# Mutating a nanobody against a chagasin-domain protein

Target sequence: MPLEPEGNFLKTVLVTDADDETLITADLGDVLLVELEENPTTGYRWELTEKGDLPLVTSGFTPPADTAPGAGGLRRFSFDADTAVEHRLIFRLQRAWERPDQFIKSFKVIVRVRDN

Starting nanobody sequence: QVQLVETGGGLVQAGGSLRLSCATSGFTDRIYSMGWYRQAPGKERELVASIILDRIIEYADSVKGRFTISRDNAKNTISLEMNSLKPDDTAVYYCNISIKRRGLVDNWGQGTQVTVSS

Folding the sequences together gives this model.
């Protein structure tokens, strides 16, 4: 038996700001990774407002790289594509201490999970 | 069952370098993240470096620019190259692989001691 271990990362479907108001297709068992630009010094933060039946796995923030001046960092959300239906994902850029209807930007996608 | 074995720890003078390696044994195909954590006595275990979904590399602020996480070309070991070591880096370093089942299931090595003397 070989002593070399093997490991594979989960297959990932990447979703970015450019995908706003589009249809995203994923296979059952994929991870959906949503990356949205954010400048946290403004107090505004991307908040998940609707996810359908897609379980949120993790979320986090990646600060801007030094080599990309003017670009904000990336707020990240990962979801498990474990139900083969269409899901609606909606995010709003808002401040946590303000009413939710005071958001300044939204991001929406339809996620179709296929059962291959 | 995935098993993790760390090597490369030891005693080094401040300003020195160490390279930690983590060999995995077993087979798995649902890896969410691979990384290194550390724990000093009396402190919480903290993230040092992580590779998430084979795309995102995160570092603790305290190690950015000094430490580099990488995978072996064969993609079956995880390495942490530690340069410009400081006494504050003294800790037990743990290899970690998070695997997606229903939620994330962490797998930990036994740890390797890194001691940085002034």

The target was the proteinase inhibitor I42 chagasin domain-containing protein from Peteryoungia ipomoeae. The site had two parts: a stretch near its N-terminus, from Glu6 to Leu10, and a strand surface where hydrophobic Val31, Leu33 and Val57 lay among polar and charged residues, including Thr58, Arg76, Ser78 and Asp80. The nanobody's first binding loop, CDR1, ran along the N-terminal stretch, CDR2 reached across the strands, and CDR3 contributed a salt bridge.

All structures and outcomes here were computed, and none was tested experimentally. Each step mutated the parent, meaning the best design so far, and was compared with it. Numbering is sequential along each chain rather than by an antibody scheme, and residues belong to the nanobody unless marked as the target's.

## Step 1: Thr28Asp, Leu53Gly

With aspartate in place of Thr28 and glycine in place of Leu53, predicted binding was greatly reduced. In the parent, Thr28 made a backbone hydrogen bond with target Asn8, and Leu53 rested on target Val31 and Leu33. The variant had no reliable pose, so the loss could not be traced to either change. The starting design remained the parent.

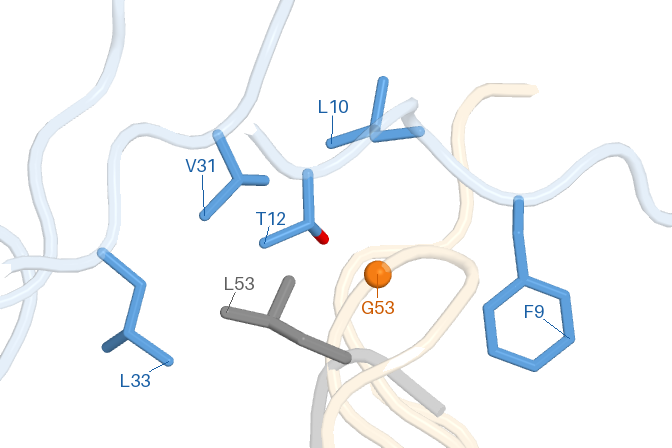
Glycine in place of Leu53 near target Val31 and Leu33, with the old side chain gray, the new one orange and target residues blue. Here and below, any dashes link polar atoms that lie close in one sampled model; a bond that most other predictions lack is treated as absent in the text.

## Step 2: Gly26Phe, Asp54Asn, Glu58Arg

Phenylalanine in place of Gly26, asparagine in place of Asp54 and arginine in place of Glu58 were together predicted to be strongly deleterious. Gly26 had only grazed target Glu6, and Asp54 had touched target Phe9. Glu58 had formed a salt bridge with target Arg76, so reversing its charge plausibly turned attraction into repulsion.

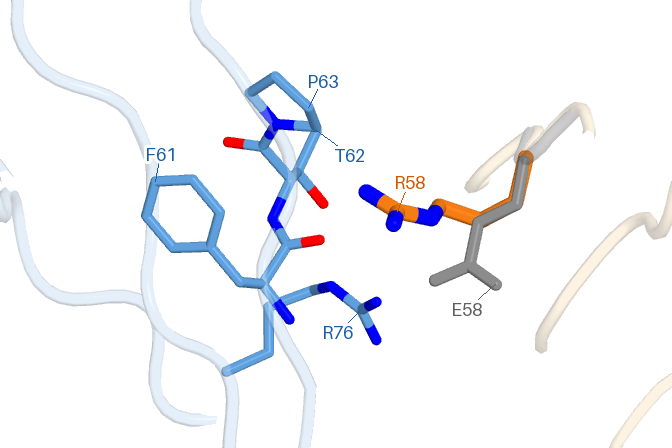
Arginine in place of Glu58, overlaid on the parent's pose near target Arg76 and Phe61.

## Step 3: Tyr32Gln, Ser33Gly, Lys100Tyr

A variant with glutamine in place of Tyr32, glycine in place of Ser33 and tyrosine in place of Lys100 underperformed badly in silico. Tyr32 had packed against target Leu10, Val57 and Thr58 and hydrogen-bonded to target Thr58 and Ser78, while Ser33 had little contact. Lys100 had paired with target Asp80, a salt bridge that neutral tyrosine could not supply.

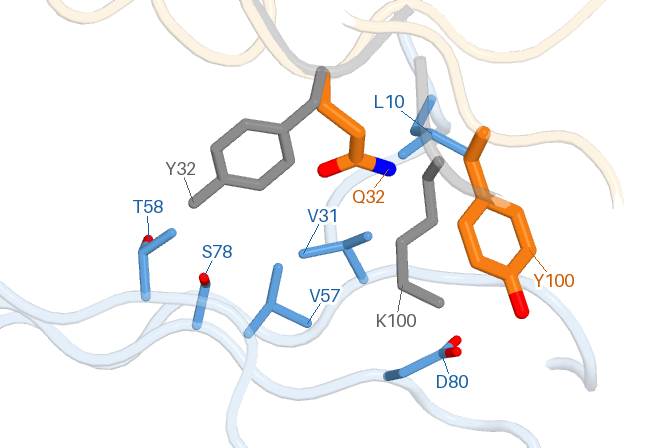
Glutamine in place of Tyr32 and tyrosine in place of Lys100, overlaid on the parent's pose near target Leu10, Thr58 and Asp80.

## Step 4: Thr28Ile, Arg30Asn, Glu58Asp

Isoleucine in place of Thr28, asparagine in place of Arg30 and aspartate in place of Glu58 were predicted to diminish binding sharply. Arg30 had lain against target Leu10, and asparagine offered less surface. Aspartate kept the negative charge but, being shorter, may have reached target Arg76 poorly. Without a trustworthy model of the complex, both explanations stayed tentative.

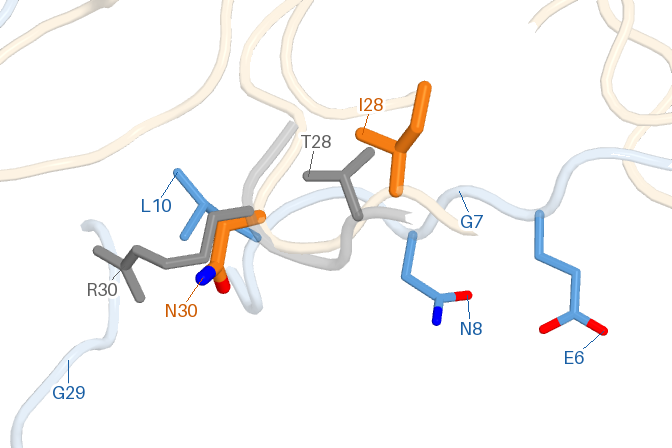
Asparagine in place of Arg30 and isoleucine in place of Thr28, overlaid on the parent's pose near target Asn8 and Leu10.

## Step 5: Tyr32Asp, Ile51Phe, Leu104Gly

Given aspartate in place of Tyr32, phenylalanine in place of Ile51 and glycine in place of Leu104, the nanobody was predicted to bind far more weakly. Aspartate removed the ring's packing and brought negative charge toward target Asp80. Phenylalanine may have crowded target Phe9, which Ile51 had contacted. Leu104 had only brushed target Val57.

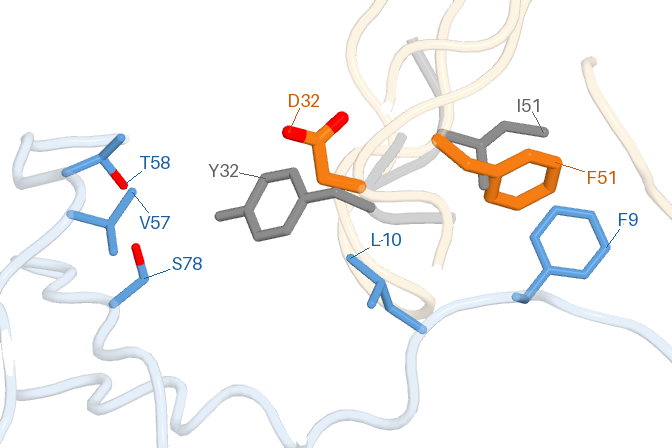
Aspartate in place of Tyr32 and phenylalanine in place of Ile51, near target Phe9, Leu10 and Thr58.

## Step 6: Met34Glu, Ile51Ala

Glutamate in place of Met34, together with alanine in place of Ile51, greatly reduced predicted binding. Both original side chains had packed against target Phe9. Adding a carboxylate and shortening its neighbor probably made a poorer seat for that hydrophobic ring.

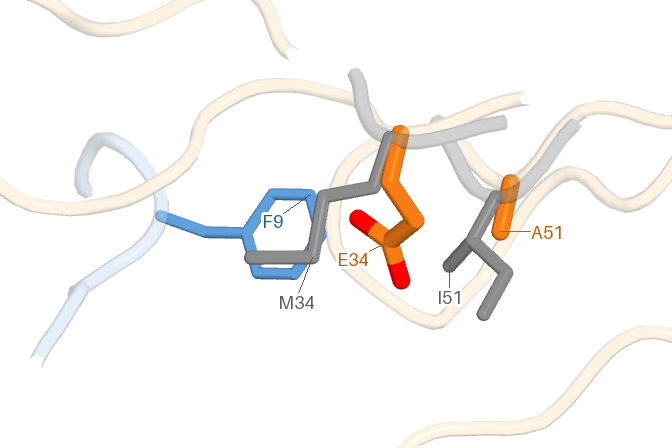
Glutamate in place of Met34 and alanine in place of Ile51, overlaid on the parent's pose around target Phe9.

## Step 7: Leu53Tyr, Arg55Asn

Tyrosine in place of Leu53 and asparagine in place of Arg55 were predicted to be highly deleterious. A rigid ring may have been too bulky for the space beside target Val31 and Leu33. Arg55 had touched target Leu14 and paired with target Glu35, and asparagine had neither its reach nor its charge.

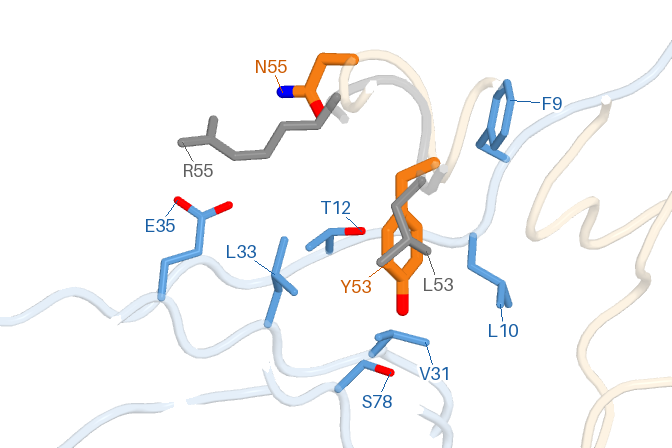
Tyrosine in place of Leu53 and asparagine in place of Arg55, overlaid on the parent's pose near target Val31, Leu33 and Glu35.

## Step 8: Tyr32Thr, Ile56Lys

The design with threonine in place of Tyr32 and lysine in place of Ile56 underperformed by a wide margin in silico. Threonine kept a hydroxyl, but probably too near the backbone to reach target Thr58 and Ser78. Ile56 had packed on target Leu33 and Arg76, where lysine risked setting positive charge against positive charge.

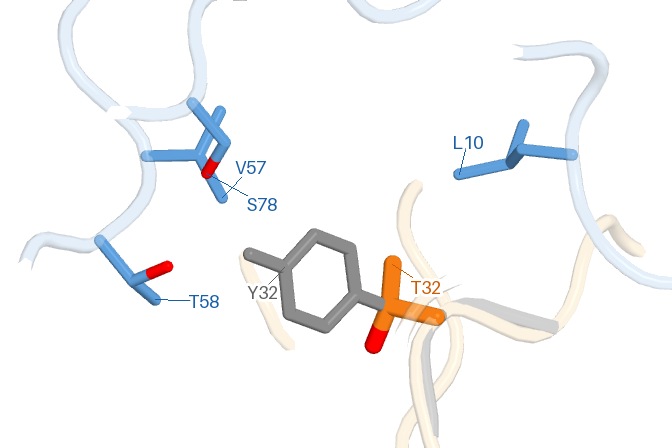
Threonine in place of Tyr32, overlaid on the parent's pose near target Val57, Thr58 and Ser78.

## Step 9: Tyr32Gln, Lys100Asp

Predicted binding was steeply reduced by glutamine in place of Tyr32 and aspartate in place of Lys100. Where lysine had attracted target Asp80, aspartate would be expected to repel it. As in step 3, the tyrosine ring and the positive charge went together, so their effects could not be separated.

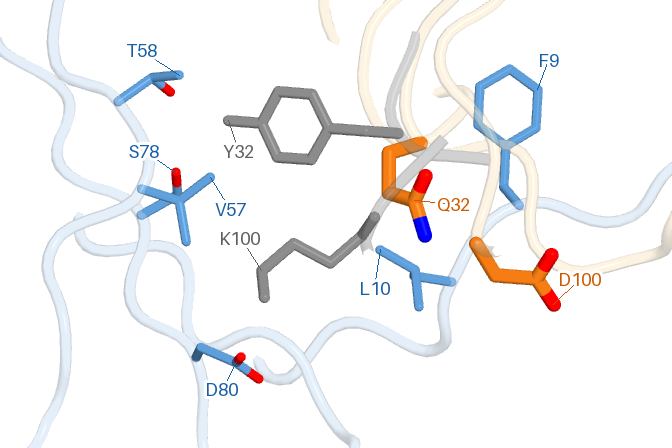
Glutamine in place of Tyr32 and aspartate in place of Lys100, overlaid on the parent's pose near target Leu10, Ser78 and Asp80.

## Step 10: Gly26Lys, Phe27Lys, Ile31Tyr

Lysine in place of both Gly26 and Phe27, with tyrosine in place of Ile31, was predicted to diminish binding severely. Phe27 had leaned on target Glu6. Ile31 had nestled against target Gly7, Asn8 and Phe9, with backbone hydrogen bonds to target Asn8 and Leu10. A larger side chain may have disturbed that close pairing.

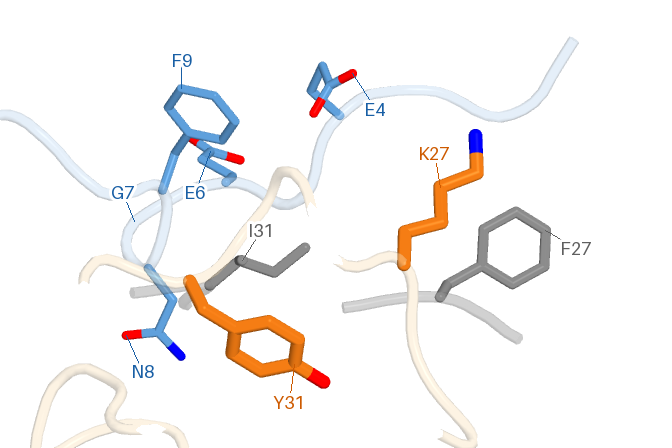
Tyrosine in place of Ile31 and lysine in place of Phe27, near target Glu6, Asn8 and Phe9.

## Step 11: Asp29Glu, Ile31Ala, Tyr32Arg

A nanobody carrying glutamate in place of Asp29, alanine in place of Ile31 and arginine in place of Tyr32 was predicted to bind much more weakly. Asp29 had been peripheral. Alanine could in principle keep the backbone bonds of Ile31, but offered little packing against target Asn8 and Phe9. No dependable pose showed what the arginine did.

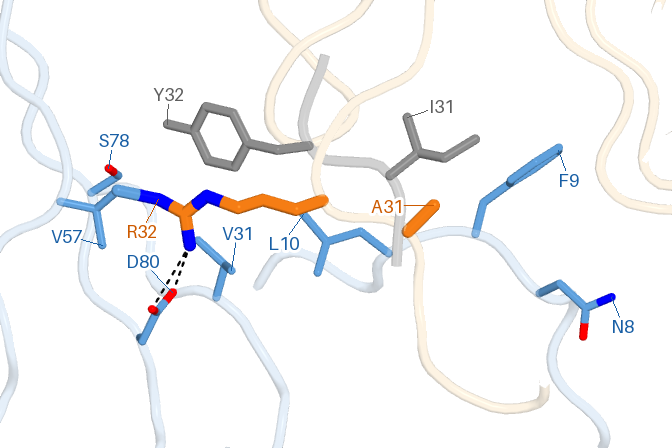
Arginine in place of Tyr32 and alanine in place of Ile31, near target Phe9, Leu10 and Asp80.

## Step 12: Arg30Lys, Leu53Trp

Lysine in place of Arg30 and tryptophan in place of Leu53 were predicted to be strongly deleterious. Lysine preserved the charge and much of the length beside target Leu10. Tryptophan was the likelier cause since, like tyrosine earlier, it put a large ring against target Val31 and Leu33.

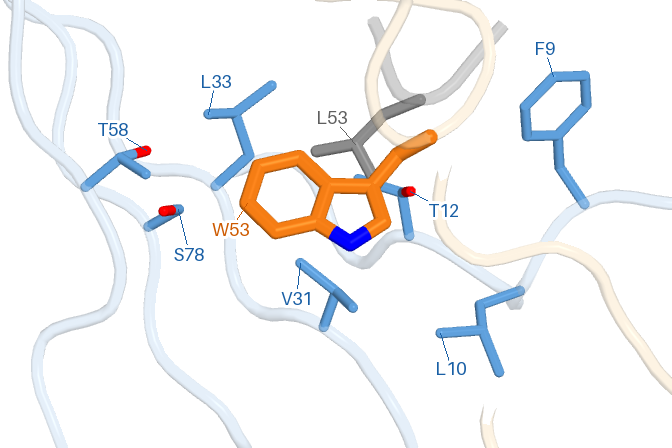
Tryptophan in place of Leu53, near target Thr12, Val31 and Leu33.

## Step 13: Phe27Asn, Asp29Gly, Tyr32Gly

With asparagine in place of Phe27 and glycine in place of both Asp29 and Tyr32, the variant heavily underperformed in silico. It gave up the aromatic rings that had met target Glu6 and Leu10, and the glycines may also have loosened CDR1. The parent was still the starting design.

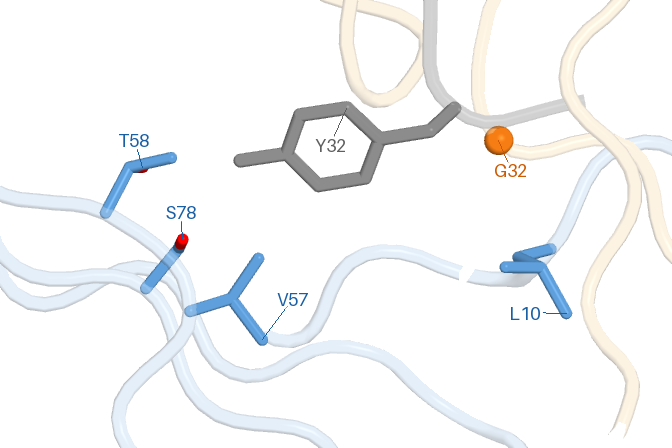
Glycine in place of Tyr32, near target Leu10, Val57, Thr58 and Ser78.

## Step 14: Tyr32Arg, Leu53Gly, Lys100Arg

With arginine in place of Tyr32, glycine in place of Leu53 and arginine in place of Lys100, predicted binding was improved, and this variant became the parent.

The pose shifted. Arg32 kept contact with target Leu10 and, giving up the tyrosine's hydrogen bonds, formed a salt bridge with target Asp80. Arg100 paired with target Asp82 instead. Gly53 only skimmed the surface, but neighboring Asp54 left target Phe9, packed on target Lys11 and made backbone hydrogen bonds to target Leu10 and Thr12. Removing the leucine may have let CDR2 settle closer. Thr28 lost its backbone pairing with target Asn8, and Ile31 its contact with target Gly7.

Gly53 and Arg32 had each appeared in a poorly performing variant, in steps 1 and 11, so their value evidently depended on the accompanying mutations.

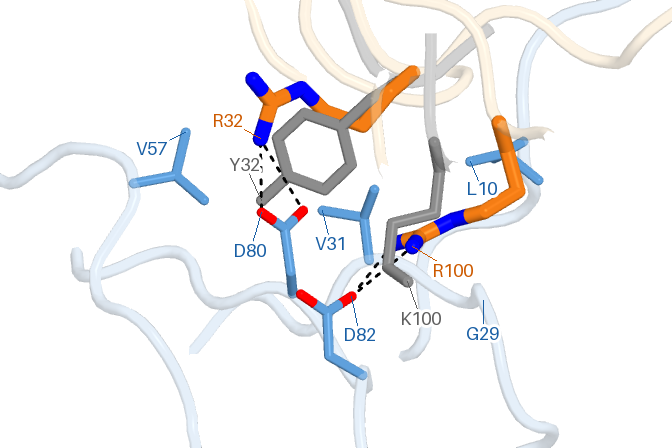
Arginine in place of Tyr32 and of Lys100 near target Leu10, Asp80 and Asp82, with the old nanobody overlaid on the new pose.

## Step 15: Ile31Pro, Gly53Tyr, Arg100Tyr

Proline in place of Ile31, tyrosine in place of Gly53 and tyrosine in place of Arg100 were predicted to diminish binding drastically, and the parent was retained. Proline lacks the amide hydrogen, which probably disrupted backbone pairing with target Asn8 and Leu10. Tyrosine restored bulk at position 53 and, at position 100, removed the charge that had paired with target Asp82.

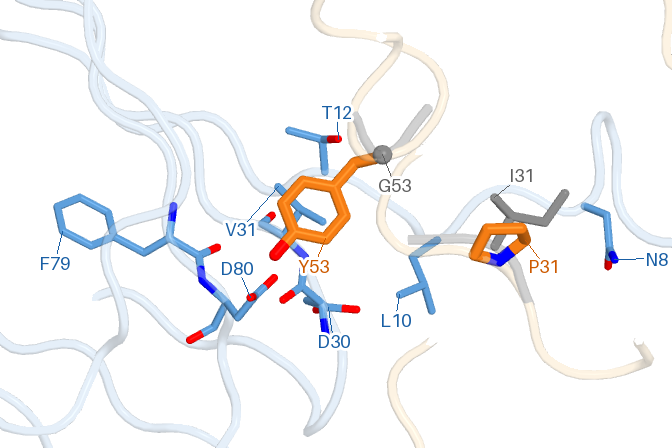
Tyrosine in place of Gly53 and proline in place of Ile31, overlaid on the parent's pose near target Asn8, Leu10 and Val31.

## Step 16: Ile51Lys, Ile56Thr

Lysine in place of Ile51 and threonine in place of Ile56 were together predicted to boost binding, and both were kept. Lys51 still packed on target Phe9, presumably through its hydrocarbon stem. Ile56 had rested on target Thr12 and Leu33, whereas Thr56 only grazed target Leu33 and Arg76. These local contacts did not explain the gain, but new ones appeared elsewhere: Arg32 reached target Val57, Arg100 met target Gly29, and framework Lys64 hydrogen-bonded to the backbone of target Phe61.

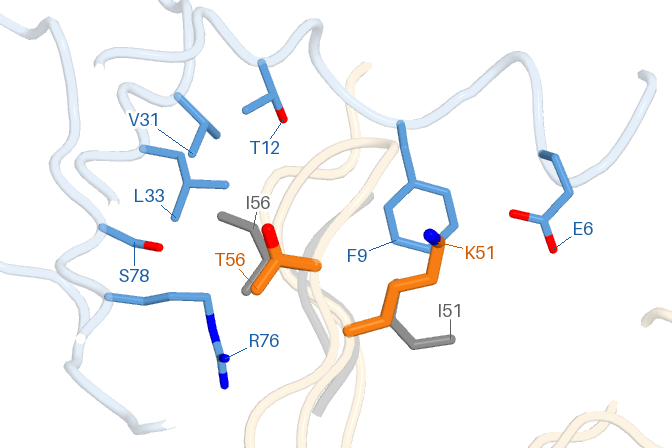
Threonine in place of Ile56 and lysine in place of Ile51, near target Phe9, Leu33 and Arg76.

## The final design

The best design combined the mutations of steps 14 and 16. It far outperformed the starting nanobody in silico, although its predicted interface was only moderately confident.

Final sequence: QVQLVETGGGLVQAGGSLRLSCATSGFTDRIRSMGWYRQAPGKERELVASKIGDRTIEYADSVKGRFTISRDNAKNTISLEMNSLKPDDTAVYYCNISIRRRGLVDNWGQGTQVTVSS

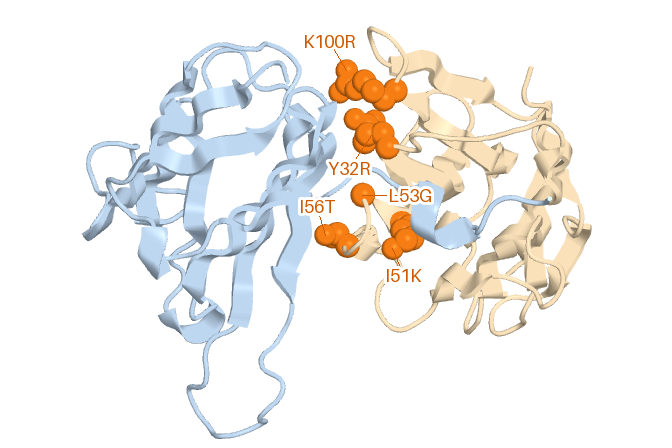
The final complex, with the target pale blue, the nanobody pale orange and side chains that differ from the start as orange spheres.

## What this target wants from a binder

The predictions favored backbone pairing with target Asn8 to Thr12, through Arg30, Ile31 and Asp54. They also favored hydrocarbon surface around target Phe9, supplied by Ile31, Met34 and the stem of Lys51. Glycine at position 53, accompanied by Arg32 and Arg100, seemed to leave room for CDR2 to approach.

Around this core, the predictions favored long, complementary charged side chains: Arg32 for target Asp80, Arg100 for target Asp82, Glu58 for target Arg76 and framework Arg71 for target Glu6. Both Arg32 and Arg100 also packed against target Leu10.

They disfavored aromatic rings at position 53, loss of positive charge at 100, short or uncharged replacements at 32, and the substitutions tried at Ile31 and Glu58. Because every mutation came with others, these preferences were inferred from combinations rather than established for single residues.